# Mutations in a minibinder directed at L-ribulose-5-phosphate 4-epimerase

An isoleucine near the N-terminus of L-ribulose-5-phosphate 4-epimerase from Propionivibrio lies beneath two aromatic side chains of an 83-residue minibinder. Every structure and binding outcome described here comes from computational prediction, and none is measured.

Target sequence: MNDLIEKAIADFILAARRAYDARIQTGNGGNLSVRIGNTGMMVVKASGVSFVDSAPDTVVVTDLEGRVIEGDRSPTRELLLHSVLYREFSHFDAIVHTHSPYAIAWSLSGKDIPPITKQSLLKLPGPIPVVPVDTPEVTTADIPKICALLKENPKRLAFVLQGHGIVALGRSAAEAEHLAEFVEETAQVAWLAAIGRNAGLIA

Starting binder: SEERRALAALAEERFGGQPELLALLKAFLDDVNDENMEALGGYLDRFDAATVTPDDKEAPVELRRLRFRVYKAEMAAKKARGQ

Computed backbone of the complex, before any changes:
């Protein structure tokens, strides 16, 4: 068990710092979690702590019901999203949620993010879904449609909460974080291509 | 120390009906070493609170809290030894 705890904390820290360095999450926003093996526990972001400041003493450990096991800080206010997804699904062990500007801006259209690059056509199972949400934080009312979206295609590991941000899933924190970066990149290219078509530069 | 005494008292309060657990915890708290950690950690990792104490719905959470405190005590001891 000790090795599983140490690995989950280390993986959390590296993914959080990478997301900050890639500029897909700045300030003290966003949240991230990593499943601690099959122990029924997870490492989660503490509220008010920047991704760049992630360290062994700044994380929170909870069970999959969201009850605090270890840590003096309050867990993320969006803990519900993490805890429910880990309870409903077993094919991912990390969740990354970032307030990424191109994905957010595109999501205001209400349209899914199209896989318009050759790399996105290769790596994505289809358009990145944009999920309408009524409140700043995911609520119990939002959970059924998110779960239905993920159950529809098990290869779907990313979606965007409209006006809010990216949610990326992975078998590891590194995979989830890389996918979050790729979603933001895909949204950025889609946005620039739309501008280029409107300006007559691109057909 | 007071920290060891508090942890032992808390474990006695919650898991007082589990004499092997309490004996392993006491041995570990008396001497934090690799042998005592392996014995206690192995026992806790195999301990199924849902089966052993089915009427105590909080036992699974409290067992996880105890297990994590044991992990942190080992980490602190290793750091103090320069490991």
């Amino acid at each position: 068990m000790n090795d599983l705890i140490e690995k989950a904390i280390a993986d959390f820290i590296l993914a959080a710092r990478r997301a900050y360095d890639a500029r897909i999450q700045t300030g003290n926003g966003g949240n991230l979690s990593v499943r601690i093996g099959n122990t029924g526990m997870m490492v989660v972001k503490a509220s008010g702590v920047s991704f760049v400041d992630s360290a062994p003493d700044t994380v929170v450990v909870t069970d999959l019901e969201g009850r605090v096991i270890e840590g003096d800080r309050s867990p993320t206010r969006e803990l519900l999203l993490h805890s429910v997804l880990y309870r409903e699904f077993s094919h991912f062990d990390a969740i990354v949620h970032t307030h990424s500007p191109y994905a957010i801006a595109w999501s205001l259209s209400g349209k899914d993010i199209p896989p318009i690059t050759k790399q996105s056509l290769l790596k994505l199972p289809g358009p990145i879904p944009v999920v309408p949400v009524d409140t700043p934080e995911v609520t119990t009312a939002d959970i059924p449609k998110i779960c239905a979206l993920l159950k529809e295609n098990p290869k779907r590991l990313a979606f965007v909460l409209q006006g809010h941000g990216i949610v990326a899933l992975g078998r590891s924190a590194a995979e989830a974080e890389h996918l979050a970066e790729f979603v933001e990149e895909t949204a950025q290219v889609a946005w620039l291509a739309a501008i280029g078509r409107n300006a007559g530069l691109i057909a | 120390s007071e920290e060891r005494r508090a942890l032992a008292a808390l474990a006695e309060e919650r898991f007082g009906g589990q004499p092997e657990l309490l004996a392993l915890l006491k041995a570990f708290l008396d001497d934090v070493n690799d042998e005592n950690m392996e014995a206690l950690g192995g026992y806790l990792d195999r301990f199924d609170a849902a089966t052993v104490t089915p009427d105590d719905k909080e036992a699974p959470v409290e067992l996880r809290r105890l297990r994590f405190r044991v992990y942190k005590a080992e980490m602190a001891a290793k750091k103090a030894r320069g490991q």

The starting interface lies mostly on binder helix 4. Its Phe68 and Tyr71 share that isoleucine, target Ile5, while its Arg64 and Arg65 reach the target loops around Thr39 and Val68. Each trial is compared with the template, the best design up to that point.

## Helices 3 and 4 and the target's N-terminus

In trial 1, with glutamate in place of binder Tyr71, predicted engagement with the target fades sharply. The tyrosine rests against target Asn2, Ile5 and Glu6, whereas the variant cannot be placed with confidence. Glutamate probably suffers both from lacking a ring to cover Ile5 and from bringing negative charge near Glu6.

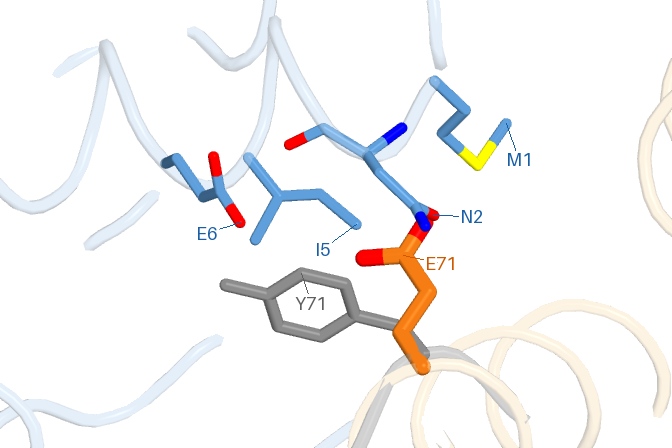
Glutamate (orange) in place of Tyr71 (gray), overlaid on the earlier pose, with target Met1, Asn2, Ile5 and Glu6 (blue). Only one of the repeated predictions is pictured each time, with dashes for its possible hydrogen bonds; the discussion ignores those that don't recur across predictions.

In trial 2, asparagine in place of binder Asp48 is likely beneficial for binding, and the variant becomes the template. Neither side chain touches the target consistently from this position in helix 3, although binder Met75 now packs against target Glu6. Removing a negative charge may help near an acidic site, but the contacts offer no direct explanation.

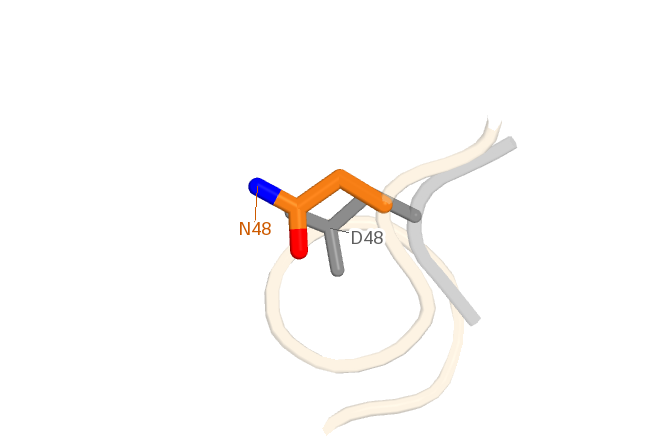
Asparagine in place of Asp48, with no target residue near enough to show.

Trial 3 puts tyrosine in place of binder Arg65 and aspartate in place of Glu74, and predicted binding is far worse than the template's. The arginine hydrogen-bonds to the backbone of target Val68 and lies against Ile69, while the glutamate hydrogen-bonds to target Asn2. The variant has no reliable binding orientation. Either mutation could disrupt an anchor, and their effects cannot be separated.

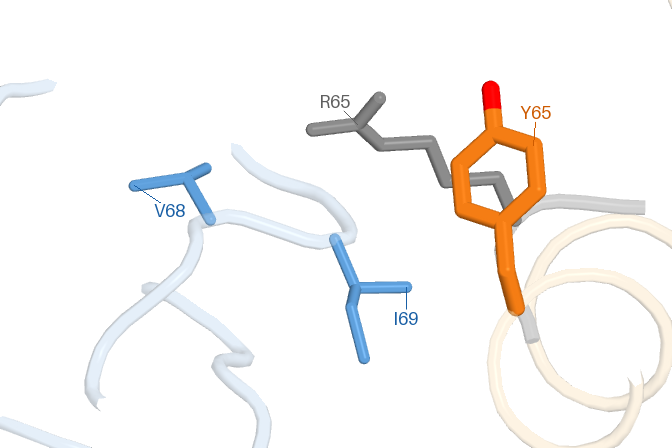
Tyrosine in place of Arg65, with target Val68 and Ile69.

In trial 4, if arginine is introduced in place of binder Met75, binding is expected to weaken. Methionine packs against target Glu6, but arginine only grazes it and forms no salt bridge despite the opposite charges. Binder Glu58 also loses its salt bridge to target Arg67. Close packing appears more useful here than an unpaired positive charge.

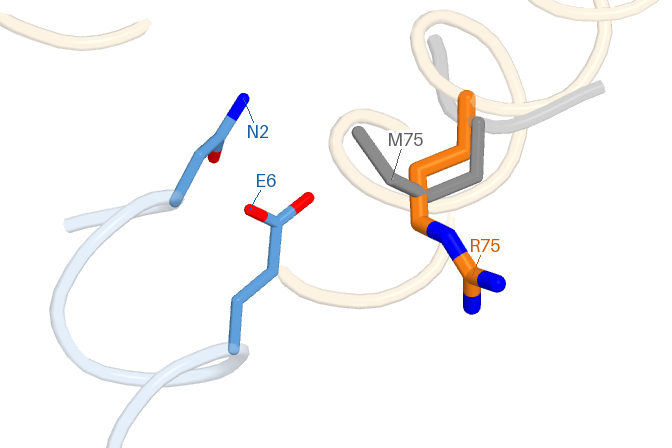
Arginine in place of Met75, with target Asn2 and Glu6.

In trial 5, leucine in place of binder Arg67 is predicted to strengthen binding greatly, and this variant becomes the template. The arginine touches target Met1 and hydrogen-bonds to Asn2, whereas leucine makes no lasting contact. The binder shifts, bringing its Asp34 and Glu38 against target Leu4 and letting Glu38 hydrogen-bond to the backbone of target Asn38. Binder Asp45, Glu58 and Tyr71 give up their contacts with target Met1, Arg67 and Asn2, respectively. The gain plausibly comes from removing an arginine that held the binder in a less favorable position.

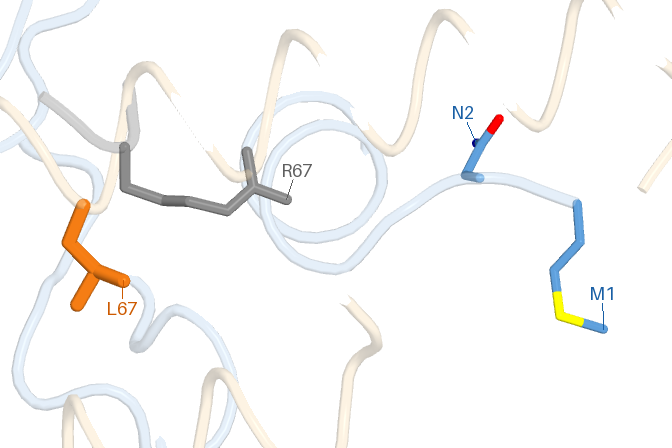
Leucine in place of Arg67, with target Met1 and Asn2.

## Helix 3 and the contacts around target Leu4

Trial 6 places asparagine in place of binder Glu38, and predicted binding is preserved. Asparagine keeps the packing and backbone hydrogen bond with target Asn38, though it no longer reaches Leu4. Neither the charge nor the full length of glutamate seems necessary. The template retains Glu38.

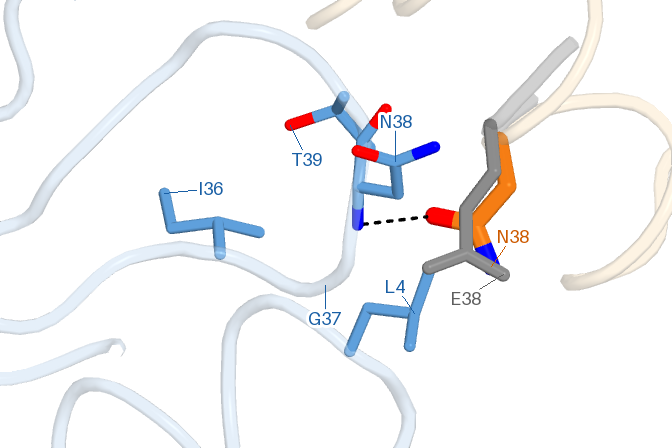
Asparagine in place of Glu38, with target Leu4, Ile36, Gly37, Asn38 and Thr39.

In trial 7, with glutamine in place of binder Ala49, engagement likely remains steady. Alanine makes no regular contact, while the longer glutamine reaches target Arg87. This peripheral contact apparently adds little, and the template keeps alanine.

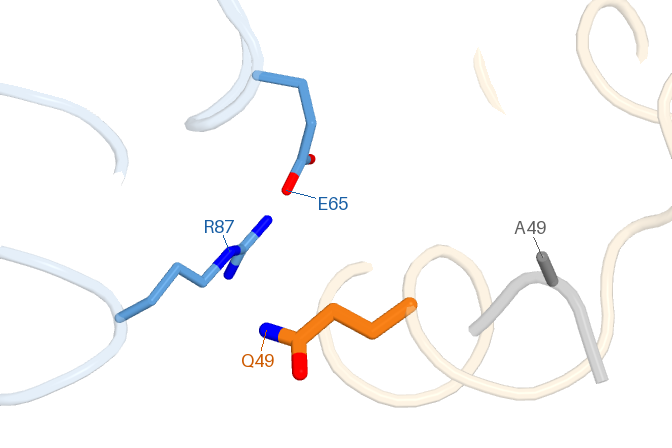
Glutamine in place of Ala49, with the earlier binder overlaid on the new pose, near target Glu65 and Arg87.

In trial 8, phenylalanine in place of binder Tyr71 is likely neutral for binding and is not carried forward. Both rings lie across target Asp3, Leu4 and Ile5. The tyrosine's hydrogen bond to the Leu4 backbone disappears, but binder Asp34 takes up a bond to that backbone and also touches target Asp3. Together with trial 1, this suggests that the ring matters more than the hydroxyl.

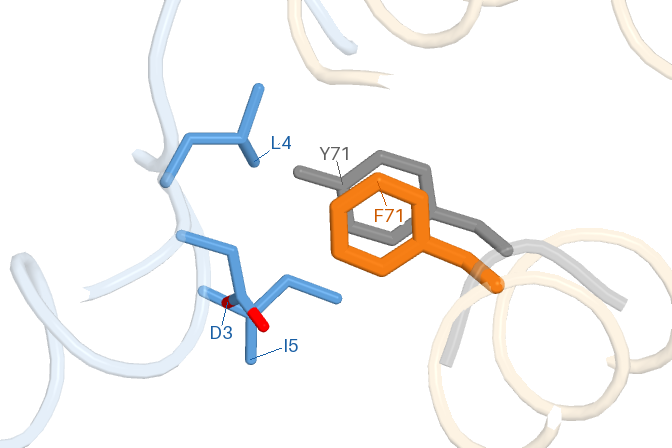
Phenylalanine in place of Tyr71, with target Asp3, Leu4 and Ile5.

## The surface around target Met41

Trial 9 combines aspartate in place of binder Arg46, leucine in place of Val61 and methionine in place of Arg64. Predicted binding is better than the template's, and all three are carried forward. Position 46 stays clear of the target, and leucine, like valine, packs against target Arg67. Arg64 hydrogen-bonds to the target Thr39 backbone and touches Gly40 and Ile69, whereas methionine lies on Gly40 and Met41.

Binder Met37 also reaches target Met41, and binder Asn48 gains hydrogen bonds to target Glu65 and Arg67, while a backbone bond between binder Gly42 and target Asn38 is lost. Nonpolar cover over Met41 is a plausible source of the gain, but no single mutation can be credited.

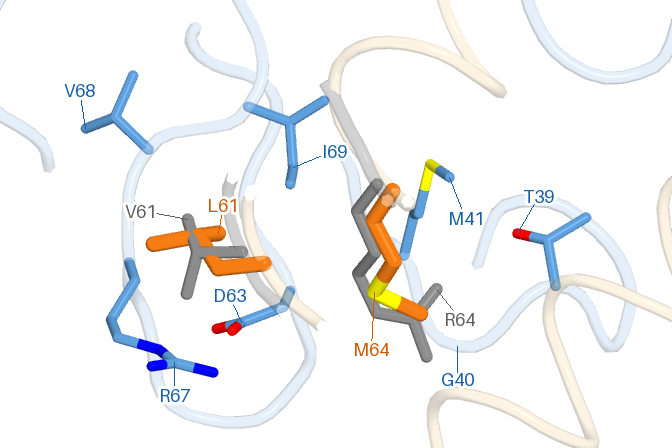
Methionine in place of Arg64 and leucine in place of Val61, with target Thr39, Gly40, Met41, Asp63, Arg67, Val68 and Ile69.

In trial 10, if aspartate is introduced in place of binder Glu38 and valine in place of Ala49, binding is expected to weaken markedly. The binder shifts, and Asp38 leaves target Leu4 and Asn38 to hydrogen-bond with the backbone of Met1, Asn2 and Asp3, close to the like charge of Asp3. Valine lacks the contact that Ala49 now makes with target Arg87. Binder Met37 and Leu44 meet target Met1, while Met37 leaves target Thr39 and Met41 and binder Asp34 leaves Leu4. Repulsion and lost packing may both contribute, and either mutation could drive the shift.

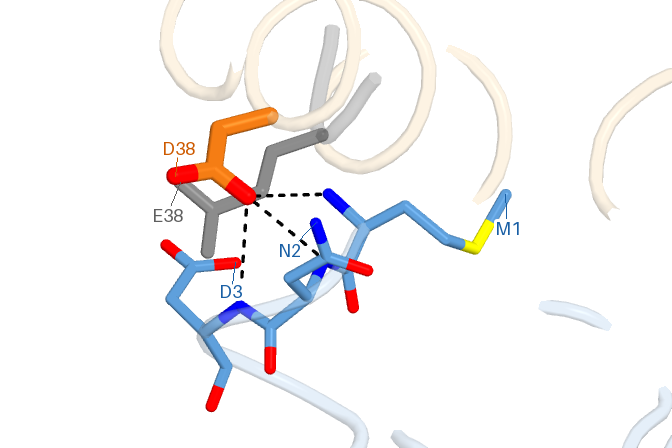
Aspartate in place of Glu38, with the earlier binder overlaid on the new pose, near target Met1, Asn2 and Asp3.

## Helix 4 around target Ile5 and Glu70

Trial 11 tests phenylalanine in place of binder Tyr71 on the current template, and it is predicted to leave binding essentially unchanged. The ring stays on target Asp3 and Ile5 but loses both its packing and its hydrogen bond with Leu4. Binder Asp34 again bonds to the Leu4 backbone, which may compensate, while binder Asn48 loses its bond to target Glu65. Tyrosine remains in the template.

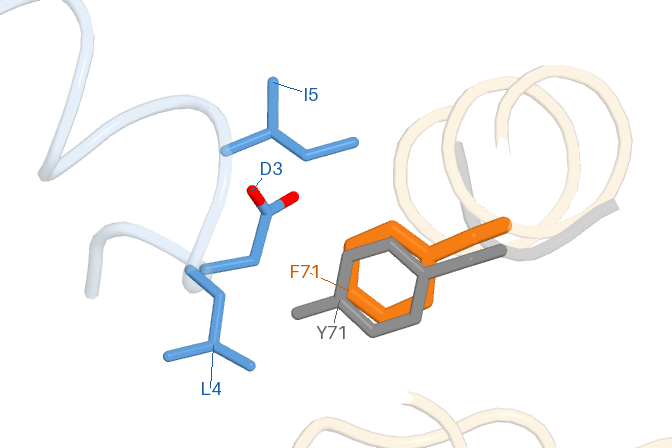
Phenylalanine in place of Tyr71, with target Asp3, Leu4 and Ile5.

Trial 12 puts tyrosine in place of binder Phe68, and predicted binding is greatly diminished. Phenylalanine nestles among target Ile5, Met41, Val61, Ile69 and Glu70. Tyrosine hydrogen-bonds to Glu70 and still touches Ile5, but loses Met41, Val61 and Ile69. Binder Lys72 gains a salt bridge to Glu70, while binder Glu38 and Asn48 lose their hydrogen bonds to the target. The hydroxyl probably fits poorly in this largely nonpolar pocket and draws the ring outward.

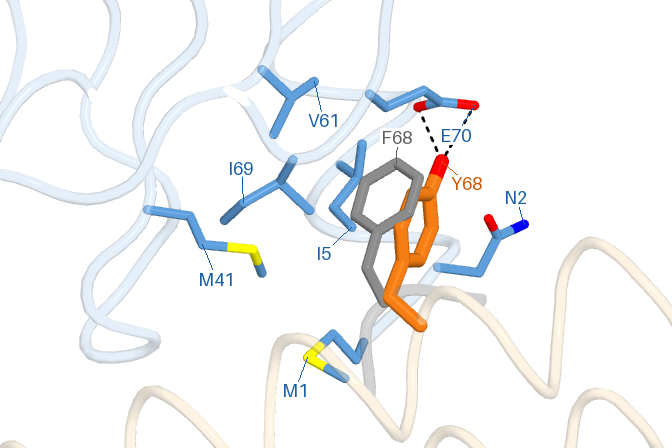
Tyrosine in place of Phe68, with target Met1, Asn2, Ile5, Met41, Val61, Ile69 and Glu70.

In trial 13, with arginine in place of binder Lys72, engagement likely holds steady, so the template keeps lysine. Lysine only brushes target Ile5 and Glu70, whereas arginine packs against Glu70 and forms a salt bridge. The pairing may gain little over the interactions that both charges can make with water.

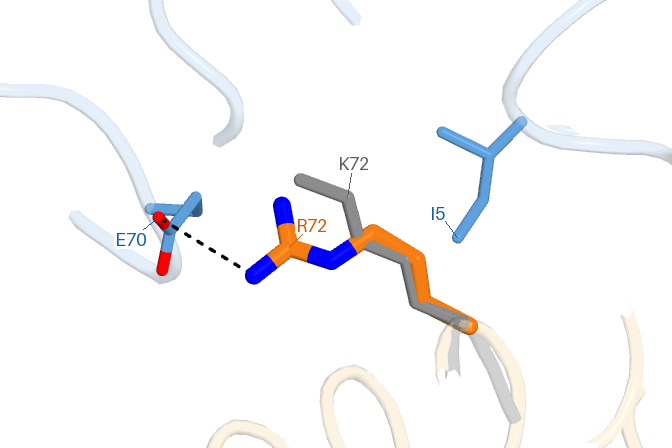
Arginine in place of Lys72, with target Ile5 and Glu70.

In trial 14, glutamine in place of binder Ala49 together with arginine in place of Lys72 is likely neutral for binding. Glutamine touches target Arg87, as alanine does, and arginine again pairs with target Glu70, while binder Asn48 loses its bond to target Glu65. The combination appears to offer no more than either mutation alone, and neither is adopted.

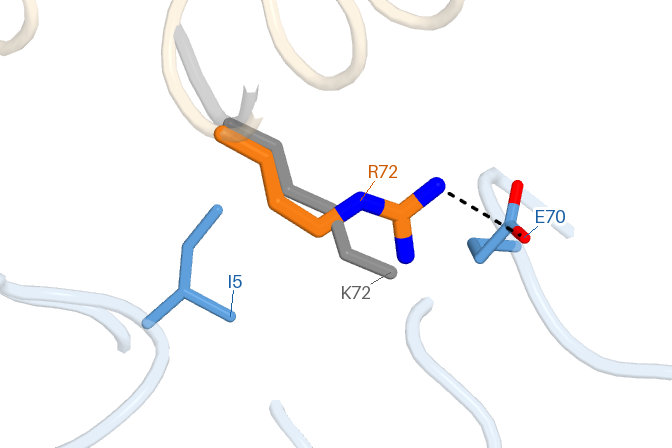
Arginine in place of Lys72, with target Ile5 and Glu70.

## The target loops flanking Met41

In trial 15, predicted binding with glutamine in place of binder Leu67 is on par with the template's, and leucine stays. Leucine now packs against target Met41, which glutamine scarcely reaches. Binder Asp45 and Met64 gain contacts with target Leu64 and Asp63, respectively, and binder Asn48 loses its bond to target Glu65. This tolerance supports the inference that trial 5 owes more to removing arginine than to adding leucine.

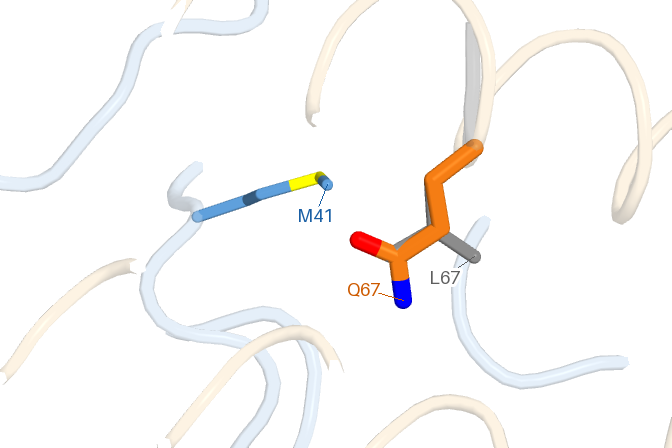
Glutamine in place of Leu67, with target Met41.

In trial 16, if isoleucine is introduced in place of binder Glu38 and tyrosine in place of Arg65, binding is expected to weaken substantially. Isoleucine still packs against target Leu4 and Asn38, and tyrosine against Ile69, but the hydrogen bonds to the Asn38 and Val68 backbones are gone. Binder Asn48 and Lys57 also lose bonds to target Glu65 and Arg67, respectively, although binder Lys72 pairs with target Glu70. Packing alone seems a poor substitute for these polar anchors. Tyr65 is shared with trial 3, which makes it suspect, but it is never tested alone.

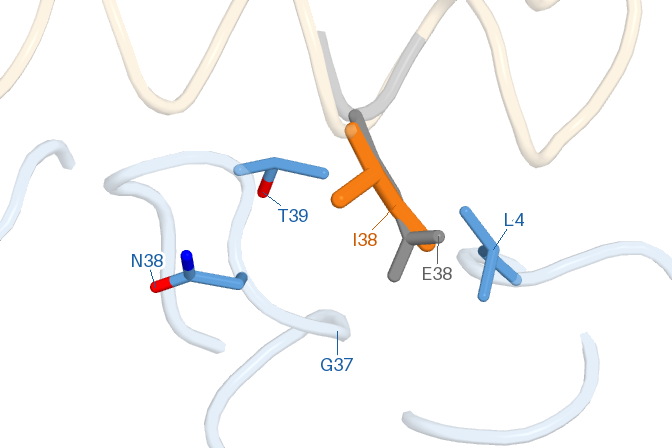
Isoleucine in place of Glu38, with target Leu4, Gly37, Asn38 and Thr39.

In trial 17, arginine in place of binder Ala39 together with isoleucine in place of Pro60 is predicted to strengthen binding, and both enter the template. Neither position contacts the target consistently before or after, although binder Asp45 gains packing against target Leu64. Replacing a proline could alter helix 4, but the contacts leave the gain unexplained.

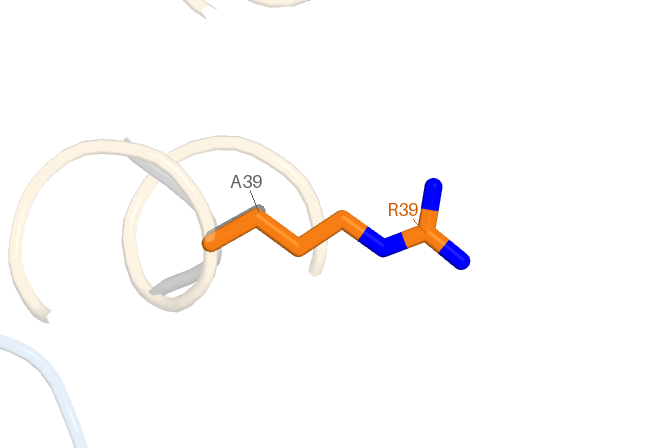
Arginine in place of Ala39, with no target residue near enough to show.

## The resulting interface

The trial 17 design is the best overall, with a confidently modelled interface and predicted binding far better than that of the starting binder. It carries Arg39, Asp46, Asn48, Ile60, Leu61, Met64 and Leu67.

Final binder: SEERRALAALAEERFGGQPELLALLKAFLDDVNDENMERLGGYLDDFNAATVTPDDKEAILELMRLLFRVYKAEMAAKKARGQ

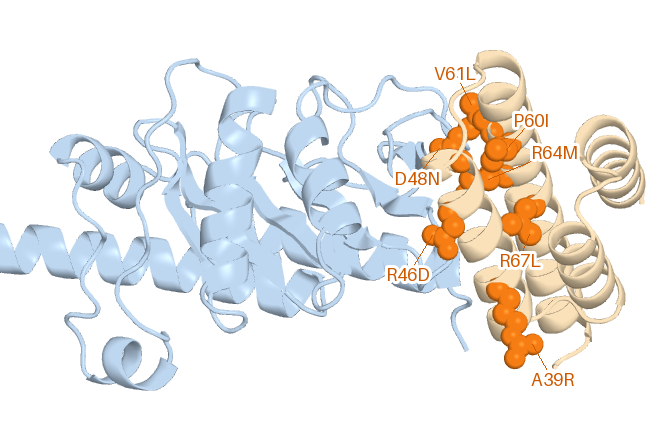
The final complex, with the target in pale blue, the binder in pale orange and side chains that differ from the start as orange spheres.

The predictions favor a nonpolar center built on two binder rings. Position 68 is best served by phenylalanine, in the pocket formed by target Ile5, Met41, Val61 and Ile69. Position 71 accepts tyrosine or phenylalanine over the target's N-terminal segment. Binder Met37, Met64 and Leu67 cover target Met41, although glutamine also serves at position 67.

Around this center, the models favor side chains that hydrogen-bond to the target backbone: glutamate or asparagine at binder position 38 for target Asn38, and arginine at position 65 for target Val68. Asparagine is preferred to aspartate at binder position 48, which comes to lie beside target Glu65 and Arg67. Longer reach from position 49 and a salt bridge from position 72 bring no predicted benefit.

The predictions argue against tyrosine at binder position 68, glutamate at 71 and arginine at 67 or 75. They also caution against tyrosine at 65, aspartate or isoleucine at 38, valine at 49 and aspartate at 74, although each of these appears only alongside another mutation.